Biochemist: The target is a thioredoxin from Diphyllobothriidae tapeworms. Around its redox-active cysteines lie an exposed tryptophan, a nonpolar patch, open backbone and acidic side chains. How does a nanobody cover such a mixed surface?

The target sequence is: MVVLKIASSEEFKEKIATGPSIVDFYATWCGPCKMLAPKLEKLAEDTKNVVFLKVDVDECEDLAQTYEVTAMPTIIGFKDGTYVNRVVGANEDQIKELLKKLTE

The starting nanobody is: QVKLEESGGGLVQAGRSLRLSCAASEHLFRRYPLGWFRQAPGKERESVAVIRQSRSITSYADSVKGRFTISRDNAKKTLYLQMNSLKPEDTAVYYCAAFDHEIGEWDSWGQGTQVTVSS

A model of the two together, with the target as the first chain:
């Protein structure tokens, strides 16, 4: 769909570098992550000018460590490569608020 | 030869607390994500709380957030579930499990421990 899976730290840096982006840190063993995923795909379809990304914390352990991910899912917003804010947990309303902030 | 063994279940009044323990073999404890699942009568088994094996990253079901805490004791090779503010809806058999990345599934399970919450 439009949520892109990140395979490396290099790809991550490139994808967040310009404009607003939102990143879903998840794991395959995380039930709430699986429940959130289709909702994020729908938001990605409905949201213009925001790059939607996902990072498997087991495949990209260095990224999870860098951003101090301690609970899942964790959704982090960036603008022009700069951290904006995060949502911890599968809270769709808070994720929508983060998207509004990113598109201001 | 039991690799995951739950204990600490029982009958408890609503509003009270209970702590479940899961003894794990060393290699399951150190190598795999671990978790607590539960199955109420007539319902499918559901994930309650899960934790990563090396850096503690957790996830909780919405129904237990703020009330339950998953933790691990590396010295004792034991996984815990602290259950506070228990409700009758928490009544279930609770299972400890380990996730196998190669098959992408929770494939090692304990025998379960019953938790019954009375009003």
């Amino acid at each position: 769909m439009v949520v892109l899976k990140i395979a490396s730290s290099e790809e991550f840096k490139e994808k967040i570098a310009t404009g607003p982006s939102i990143v879903d840190f998840y794991a395959t063993w995380c039930g709430p992550c699986k429940m959130l995923a289709p909702k994020l795909e729908k938001l990605a379809e409905d949201t213009k000018n925001v790059v939607f990304l996902k990072v498997d914390v087991d495949e990209c352990e260095d990224l999870a460590q860098t951003y101090e991910v301690t609970a899942m899912p964790t959704i982090i917003g960036f603008k022009d490569g700069t951290y904006v804010n995060r949502v911890v947990g599968a809270n769709e309303d808070q994720i929508k608020e983060l998207l509004k902030k990113l598109t201001e | 030869q039991v690799k995951l063994e739950e204990s600490g279940g029982g009958l408890v009044q609503a509003g009270r607390s209970l702590r479940l323990s899961c003894a794990a073999s060393e290699h399951l404890f150190r190598r795999y994500p671990l978790g607590w699942f539960r199955q109420a009568p007539g319902k499918e088994r559901e994930s309650v709380a899960v934790i990563r094996q090396s850096r503690s990253i957790t996830s909780y079901a919405d129904s237990v957030k703020g009330r339950f805490t998953i933790s691990r004791d590396n010295a004792k090779k034991t996984l815990y579930l602290q259950m506070n503010s228990l409700k009758p809806e928490d009544t279930a058999v609770y299972y400890c499990a380990a996730f196998d990345h190669e098959i992408g599934e929770w494939d090692s399970w304990g025998q379960g421990t019953q938790v019954t919450v009375s009003s």

Structural biologist: Initially, CDR2 lies along target Thr70 to Met72, while all three CDRs meet target Trp29. Numbering is sequential along each chain, not an antibody scheme. Every structure and every shift in binding here is a computed prediction, unconfirmed by experiment.

Biochemist: Take P33A, R52Q and H101K together. Binder Pro33 and Arg52 rest on target Trp29, Arg52 forms salt bridges with Asp58 and Glu61, and binder His101 grazes Trp29 and Asp58.

Structural biologist: Predicted affinity decreases. Ala33 and Gln52 still touch Trp29, and binder Tyr32 gains a hydrogen bond to Asp58, but both salt bridges vanish. Losing that charge pairing is a plausible cause, though the substitutions cannot be separated.

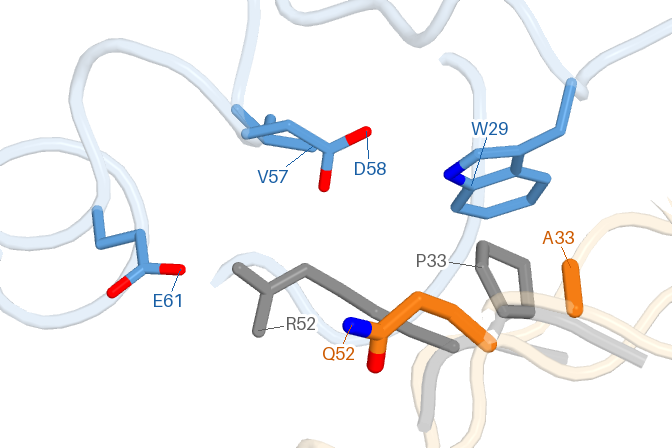
R52Q and P33A near target Trp29, Asp58 and Glu61, with old side chains gray, new ones orange and target residues blue. These views use one predicted model apiece and draw its polar contacts as dashes; a bond that most other predictions lack is treated as absent in the text.

Biochemist: What about V50L, S59A and F99L? Binder Val50 touches target Trp29, Phe99 touches Thr28 and Trp29, and Ser59 meets Cys30 and Met72, hydrogen-bonding to the latter's backbone.

Structural biologist: Predicted binding is sharply reduced, and no reliable complex emerges. Reshaping two contacts with the tryptophan while removing a hydroxyl may be too much at once.

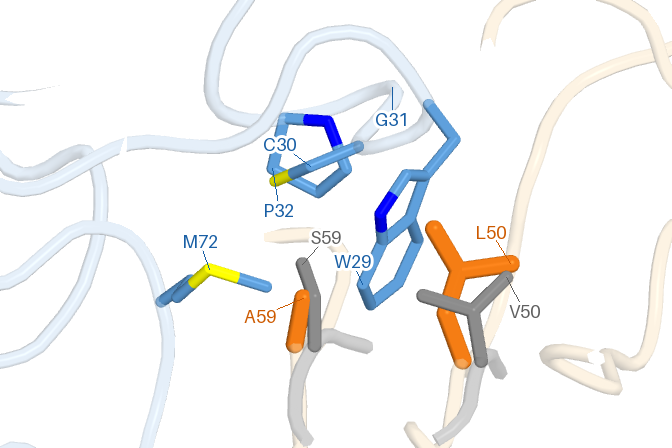
S59A and V50L near target Trp29, Cys30 and Met72.

Biochemist: And S54K, R55L and W106F? Binder Ser54 has no stable contact, Arg55 hydrogen-bonds to target Gln65 and the Glu61 backbone, and Trp106 lies against Trp29.

Structural biologist: The combination is predicted to be helpful and becomes the working design. Leu55 sits against Glu61, Ala64 and Gln65, Phe106 keeps the Trp29 contact, and Lys54 brushes Glu61. Binder Ser59 also trades Met72 for Trp29. Nonpolar packing on that helix may outweigh exposed hydrogen bonds, but the credit belongs to the set.

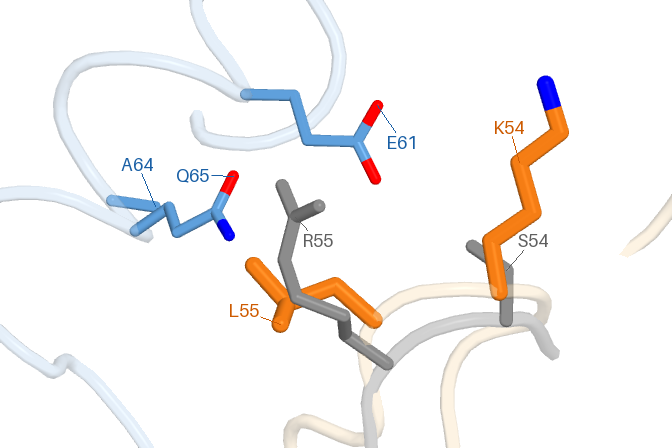
R55L and S54K beside target Glu61, Ala64 and Gln65.

Biochemist: From there, consider R52I, L55T and F99Y. These replace the binder's salt-bridging arginine, its leucine on the helix and its phenylalanine against target Thr28 and Trp29.

Structural biologist: Predicted affinity falls steeply, with no dependable binding arrangement. Isoleucine cannot pair with the target's acids and threonine offers less nonpolar surface, but no single substitution can be blamed.

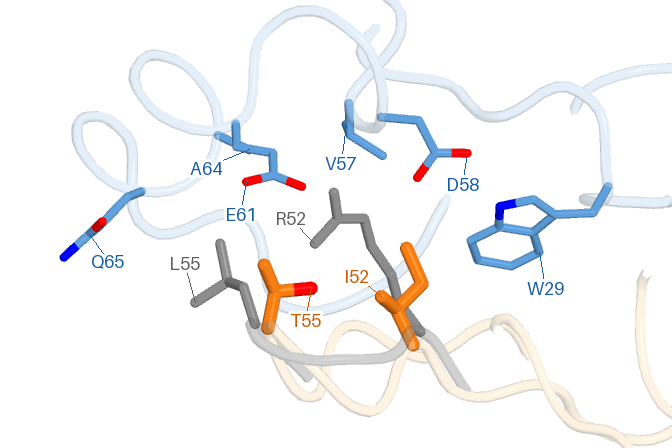
R52I and L55T near target Trp29, Asp58, Glu61 and Gln65.

Biochemist: What does F99V do alone, replacing the ring against target Thr28 and Trp29?

Structural biologist: It is predicted to be very harmful, leaving the nanobody's placement uncertain. Short, branched valine probably cannot supply the broad face that a ring presents to tryptophan.

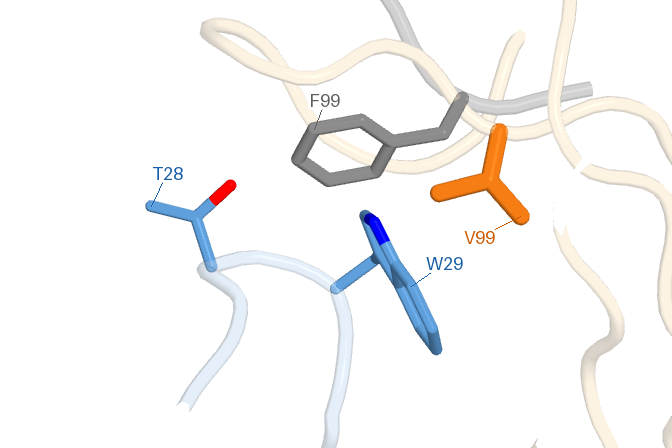
F99V beside target Thr28 and Trp29.

Biochemist: Next come I57Y, T58N and F99L. Binder Ile57 nestles among target Val57 and Val69 through Met72, Thr58 pairs backbone to backbone with Thr70 and Met72, and Phe99 lies on Thr28 and Trp29.

Structural biologist: Predicted binding is greatly reduced, without a trustworthy structure. Tyrosine may be too bulky there, disturbing the adjacent backbone pairing, though the other substitutions could contribute.

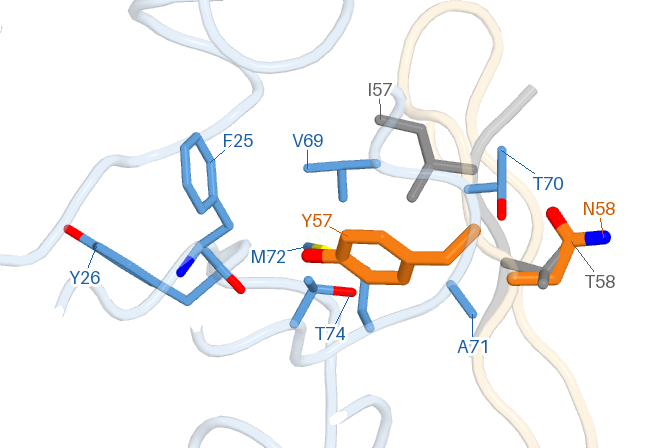
I57Y and T58N, laid onto the working design's pose, near target Val69, Thr70, Ala71 and Met72.

Biochemist: How about L55I, F99D and G104R? Binder Leu55 covers the helix, Phe99 meets target Thr28 and Trp29, and Gly104 has no lasting contact.

Structural biologist: Again predicted affinity decreases sharply, and the complex is unresolved. A carboxylate seems a poor replacement for a ring beside tryptophan, but this variant does not isolate it.

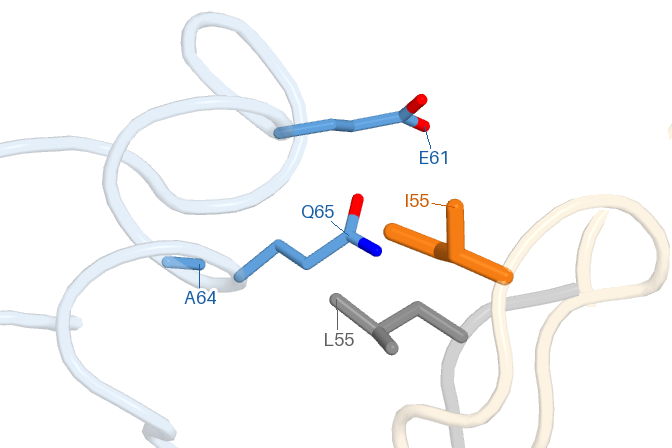
L55I beside target Glu61, Ala64 and Gln65.

Biochemist: Binder Phe106 also touches target Trp29. What happens with F106M?

Structural biologist: Predicted binding is reduced. Met106 holds no consistent contact, suggesting that a rigid aromatic face suits this spot better than a flexible chain.

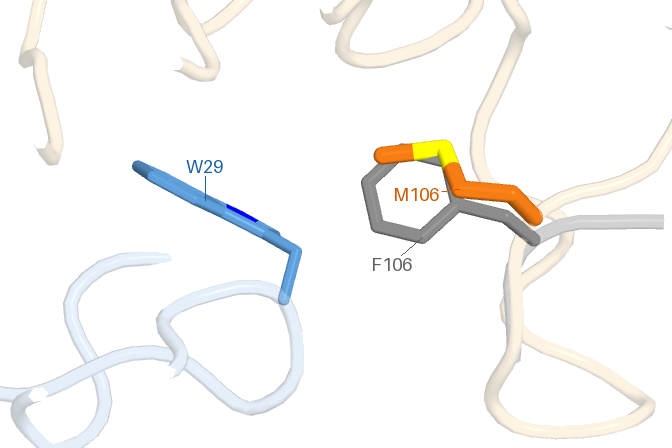
F106M beside target Trp29.

Biochemist: I57L swaps isomers in the patch formed by target Val57 and Val69 through Met72. What follows?

Structural biologist: A large decrease in predicted affinity. Leu57 keeps Val57, Thr70 and Met72 and reaches Trp29, but loses Val69 and Ala71. Binder Arg52, Leu55 and Ser59 each lose some packing, while binder Lys65 gains a hydrogen bond to the target Val88 backbone. Moving the branch point apparently shifts how the loop sits.

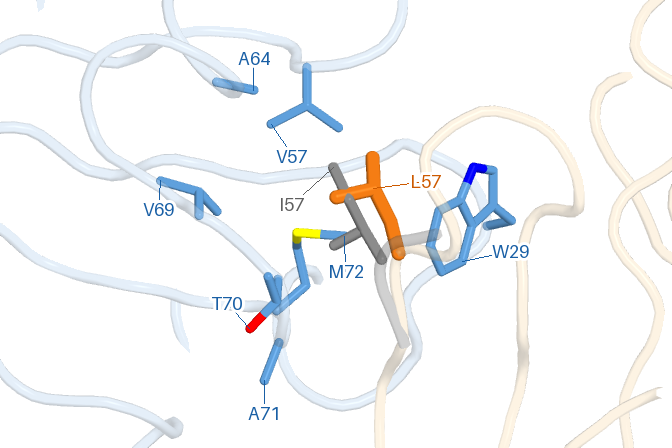
I57L among target Trp29, Val57 and Val69 through Met72.

Biochemist: Now P33Y, K54Q and S59P. Binder Pro33 touches target Trp29, Lys54 skims Glu61, and Ser59 contacts Trp29 and Cys30.

Structural biologist: Together they are predicted to be severely harmful, and no credible pose appears. Proline could distort the strand beside the backbone pairing, or tyrosine could crowd Trp29.

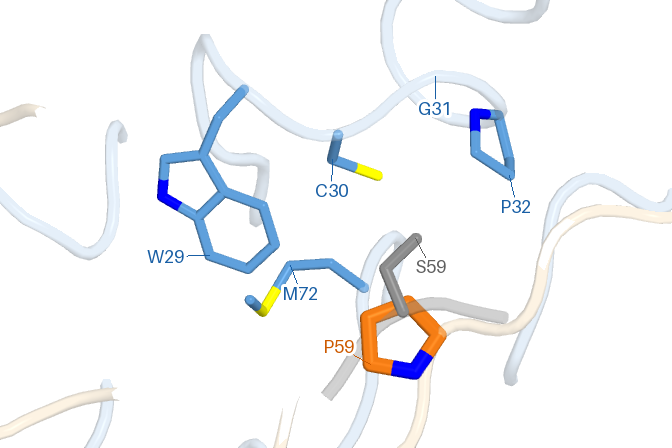
S59P near target Trp29, Cys30 and Met72.

Biochemist: And P33Y by itself, at that contact with target Trp29?

Structural biologist: That suffices for a steep drop in predicted affinity, again with no reliable pose. The space probably cannot hold a large ring. The earlier K54Q and S59P therefore remain unjudged.

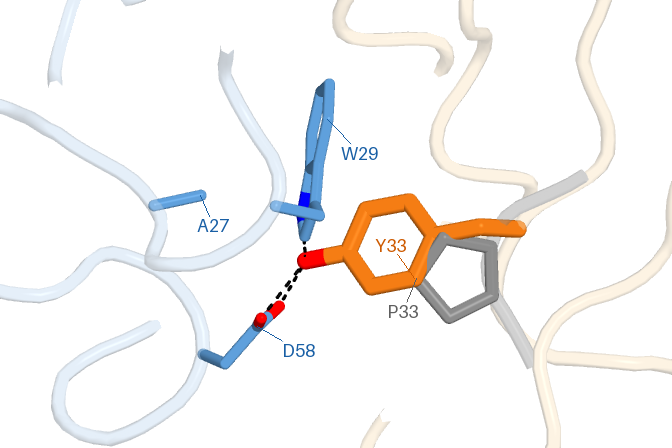
P33Y near target Ala27, Trp29 and Asp58.

Biochemist: F99K puts a positive charge where the ring meets target Thr28 and Trp29, with Asp58 nearby. How does it fare?

Structural biologist: Predicted binding is heavily reduced, and the nanobody finds no convincing position. Any attraction to the acid or the indole seems unable to replace aromatic packing.

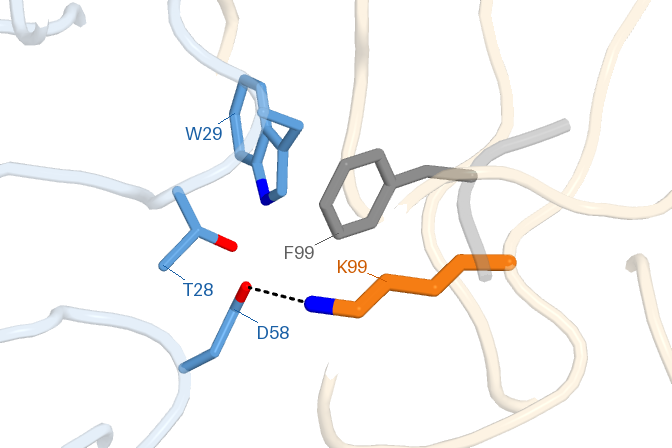
F99K near target Thr28, Trp29 and Asp58.

Biochemist: What about G104L, where the binder's glycine makes no regular contact?

Structural biologist: It is predicted to be harmless, with no clear gain, and is not kept. Leu104 reaches target Thr28, but that contact may be too peripheral to matter.

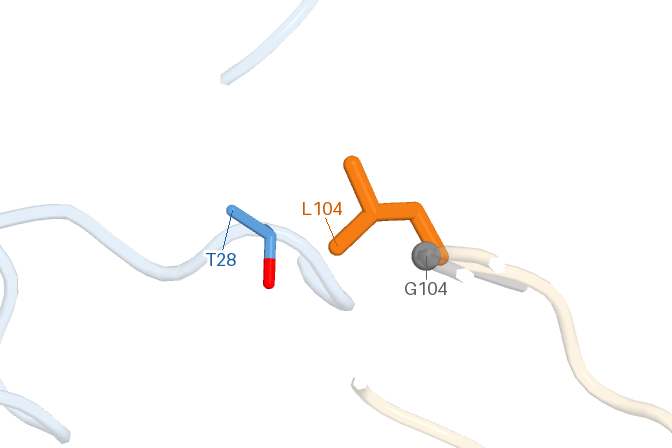
G104L beside target Thr28.

Biochemist: And L55S, replacing the leucine against target Glu61, Ala64 and Gln65?

Structural biologist: Predicted affinity decreases. Ser55 loses steady contact with the helix; binder Ile57 also leaves Val69, and His101 leaves Asp58. Serine is probably too short, which supports a packing role for leucine.

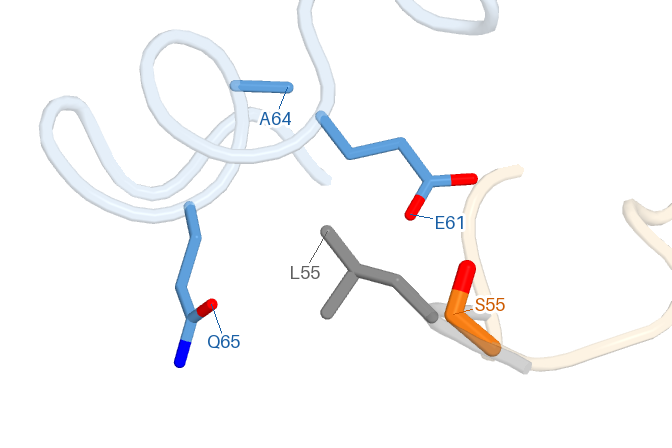
L55S near target Glu61, Ala64 and Gln65.

Biochemist: Binder Ser56 only grazes target Thr70. What does S56F do?

Structural biologist: Predicted binding is essentially unchanged, so the working design stays. Phe56 likewise skims Thr70, probably facing mostly solvent. Binder Leu55 loses its Glu61 and Ala64 contacts, and the contacts do not explain why that costs so little.

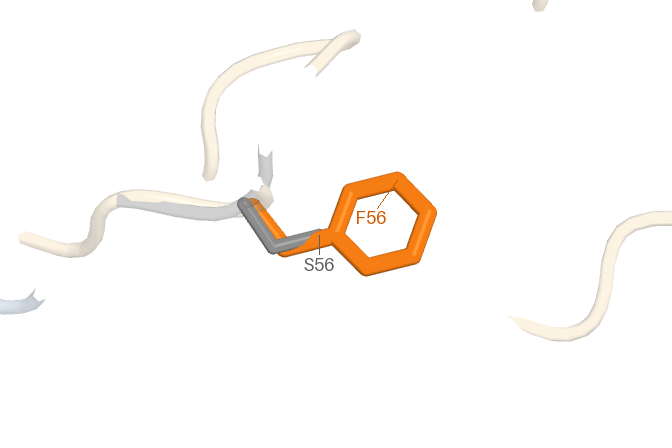
S56F, with no target residue close enough to be drawn.

Biochemist: What of F99Y alone, adding a hydroxyl to the ring against target Thr28 and Trp29?

Structural biologist: Predicted binding is improved, and this becomes the working design. Tyr99 keeps both contacts and hydrogen-bonds to Thr28, while binder His101 gains a hydrogen bond to Asp58. The ring likely preserves the packing as the hydroxyl adds an anchor. The earlier loss with F99Y thus points toward its companions, R52I and L55T.

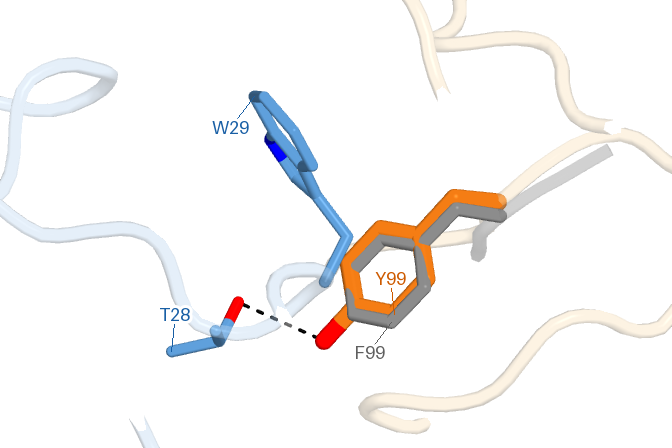
F99Y beside target Thr28 and Trp29.

Biochemist: Which design comes out best overall?

Structural biologist: That one, carrying S54K, R55L, F99Y and W106F. Its predicted binding is far better than the starting nanobody's, although confidence in the modelled interface is moderate.

Its sequence is: QVKLEESGGGLVQAGRSLRLSCAASEHLFRRYPLGWFRQAPGKERESVAVIRQKLSITSYADSVKGRFTISRDNAKKTLYLQMNSLKPEDTAVYYCAAYDHEIGEFDSWGQGTQVTVSS

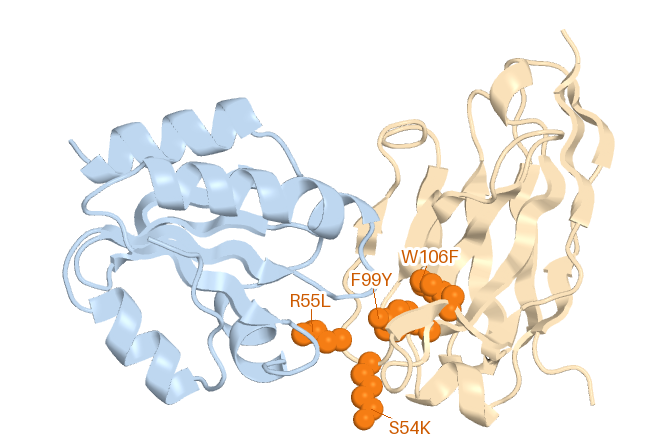
The whole final complex, with the target pale blue, the binder pale orange and side chains that differ from the start as orange spheres.

Biochemist: So what does this target want from a binder?

Structural biologist: The predictions favor enclosing target Trp29 with aromatic rings at binder positions 99 and 106, compact Pro33 and Val50 alongside, and a hydroxyl on Tyr99 to reach Thr28. In CDR2, they favor Ile57 in the nonpolar patch, the Thr58 backbone paired with target Thr70 and Met72, and Leu55 against the helix. Arg52 probably helps by pairing with target Asp58 and Glu61, though it is never changed alone.

They argue against nonaromatic residues at binder position 99, methionine at 106, a bulky ring at 33, serine at 55 and even leucine at 57. Extra nonpolar bulk at 56 or 104 brings no predicted benefit.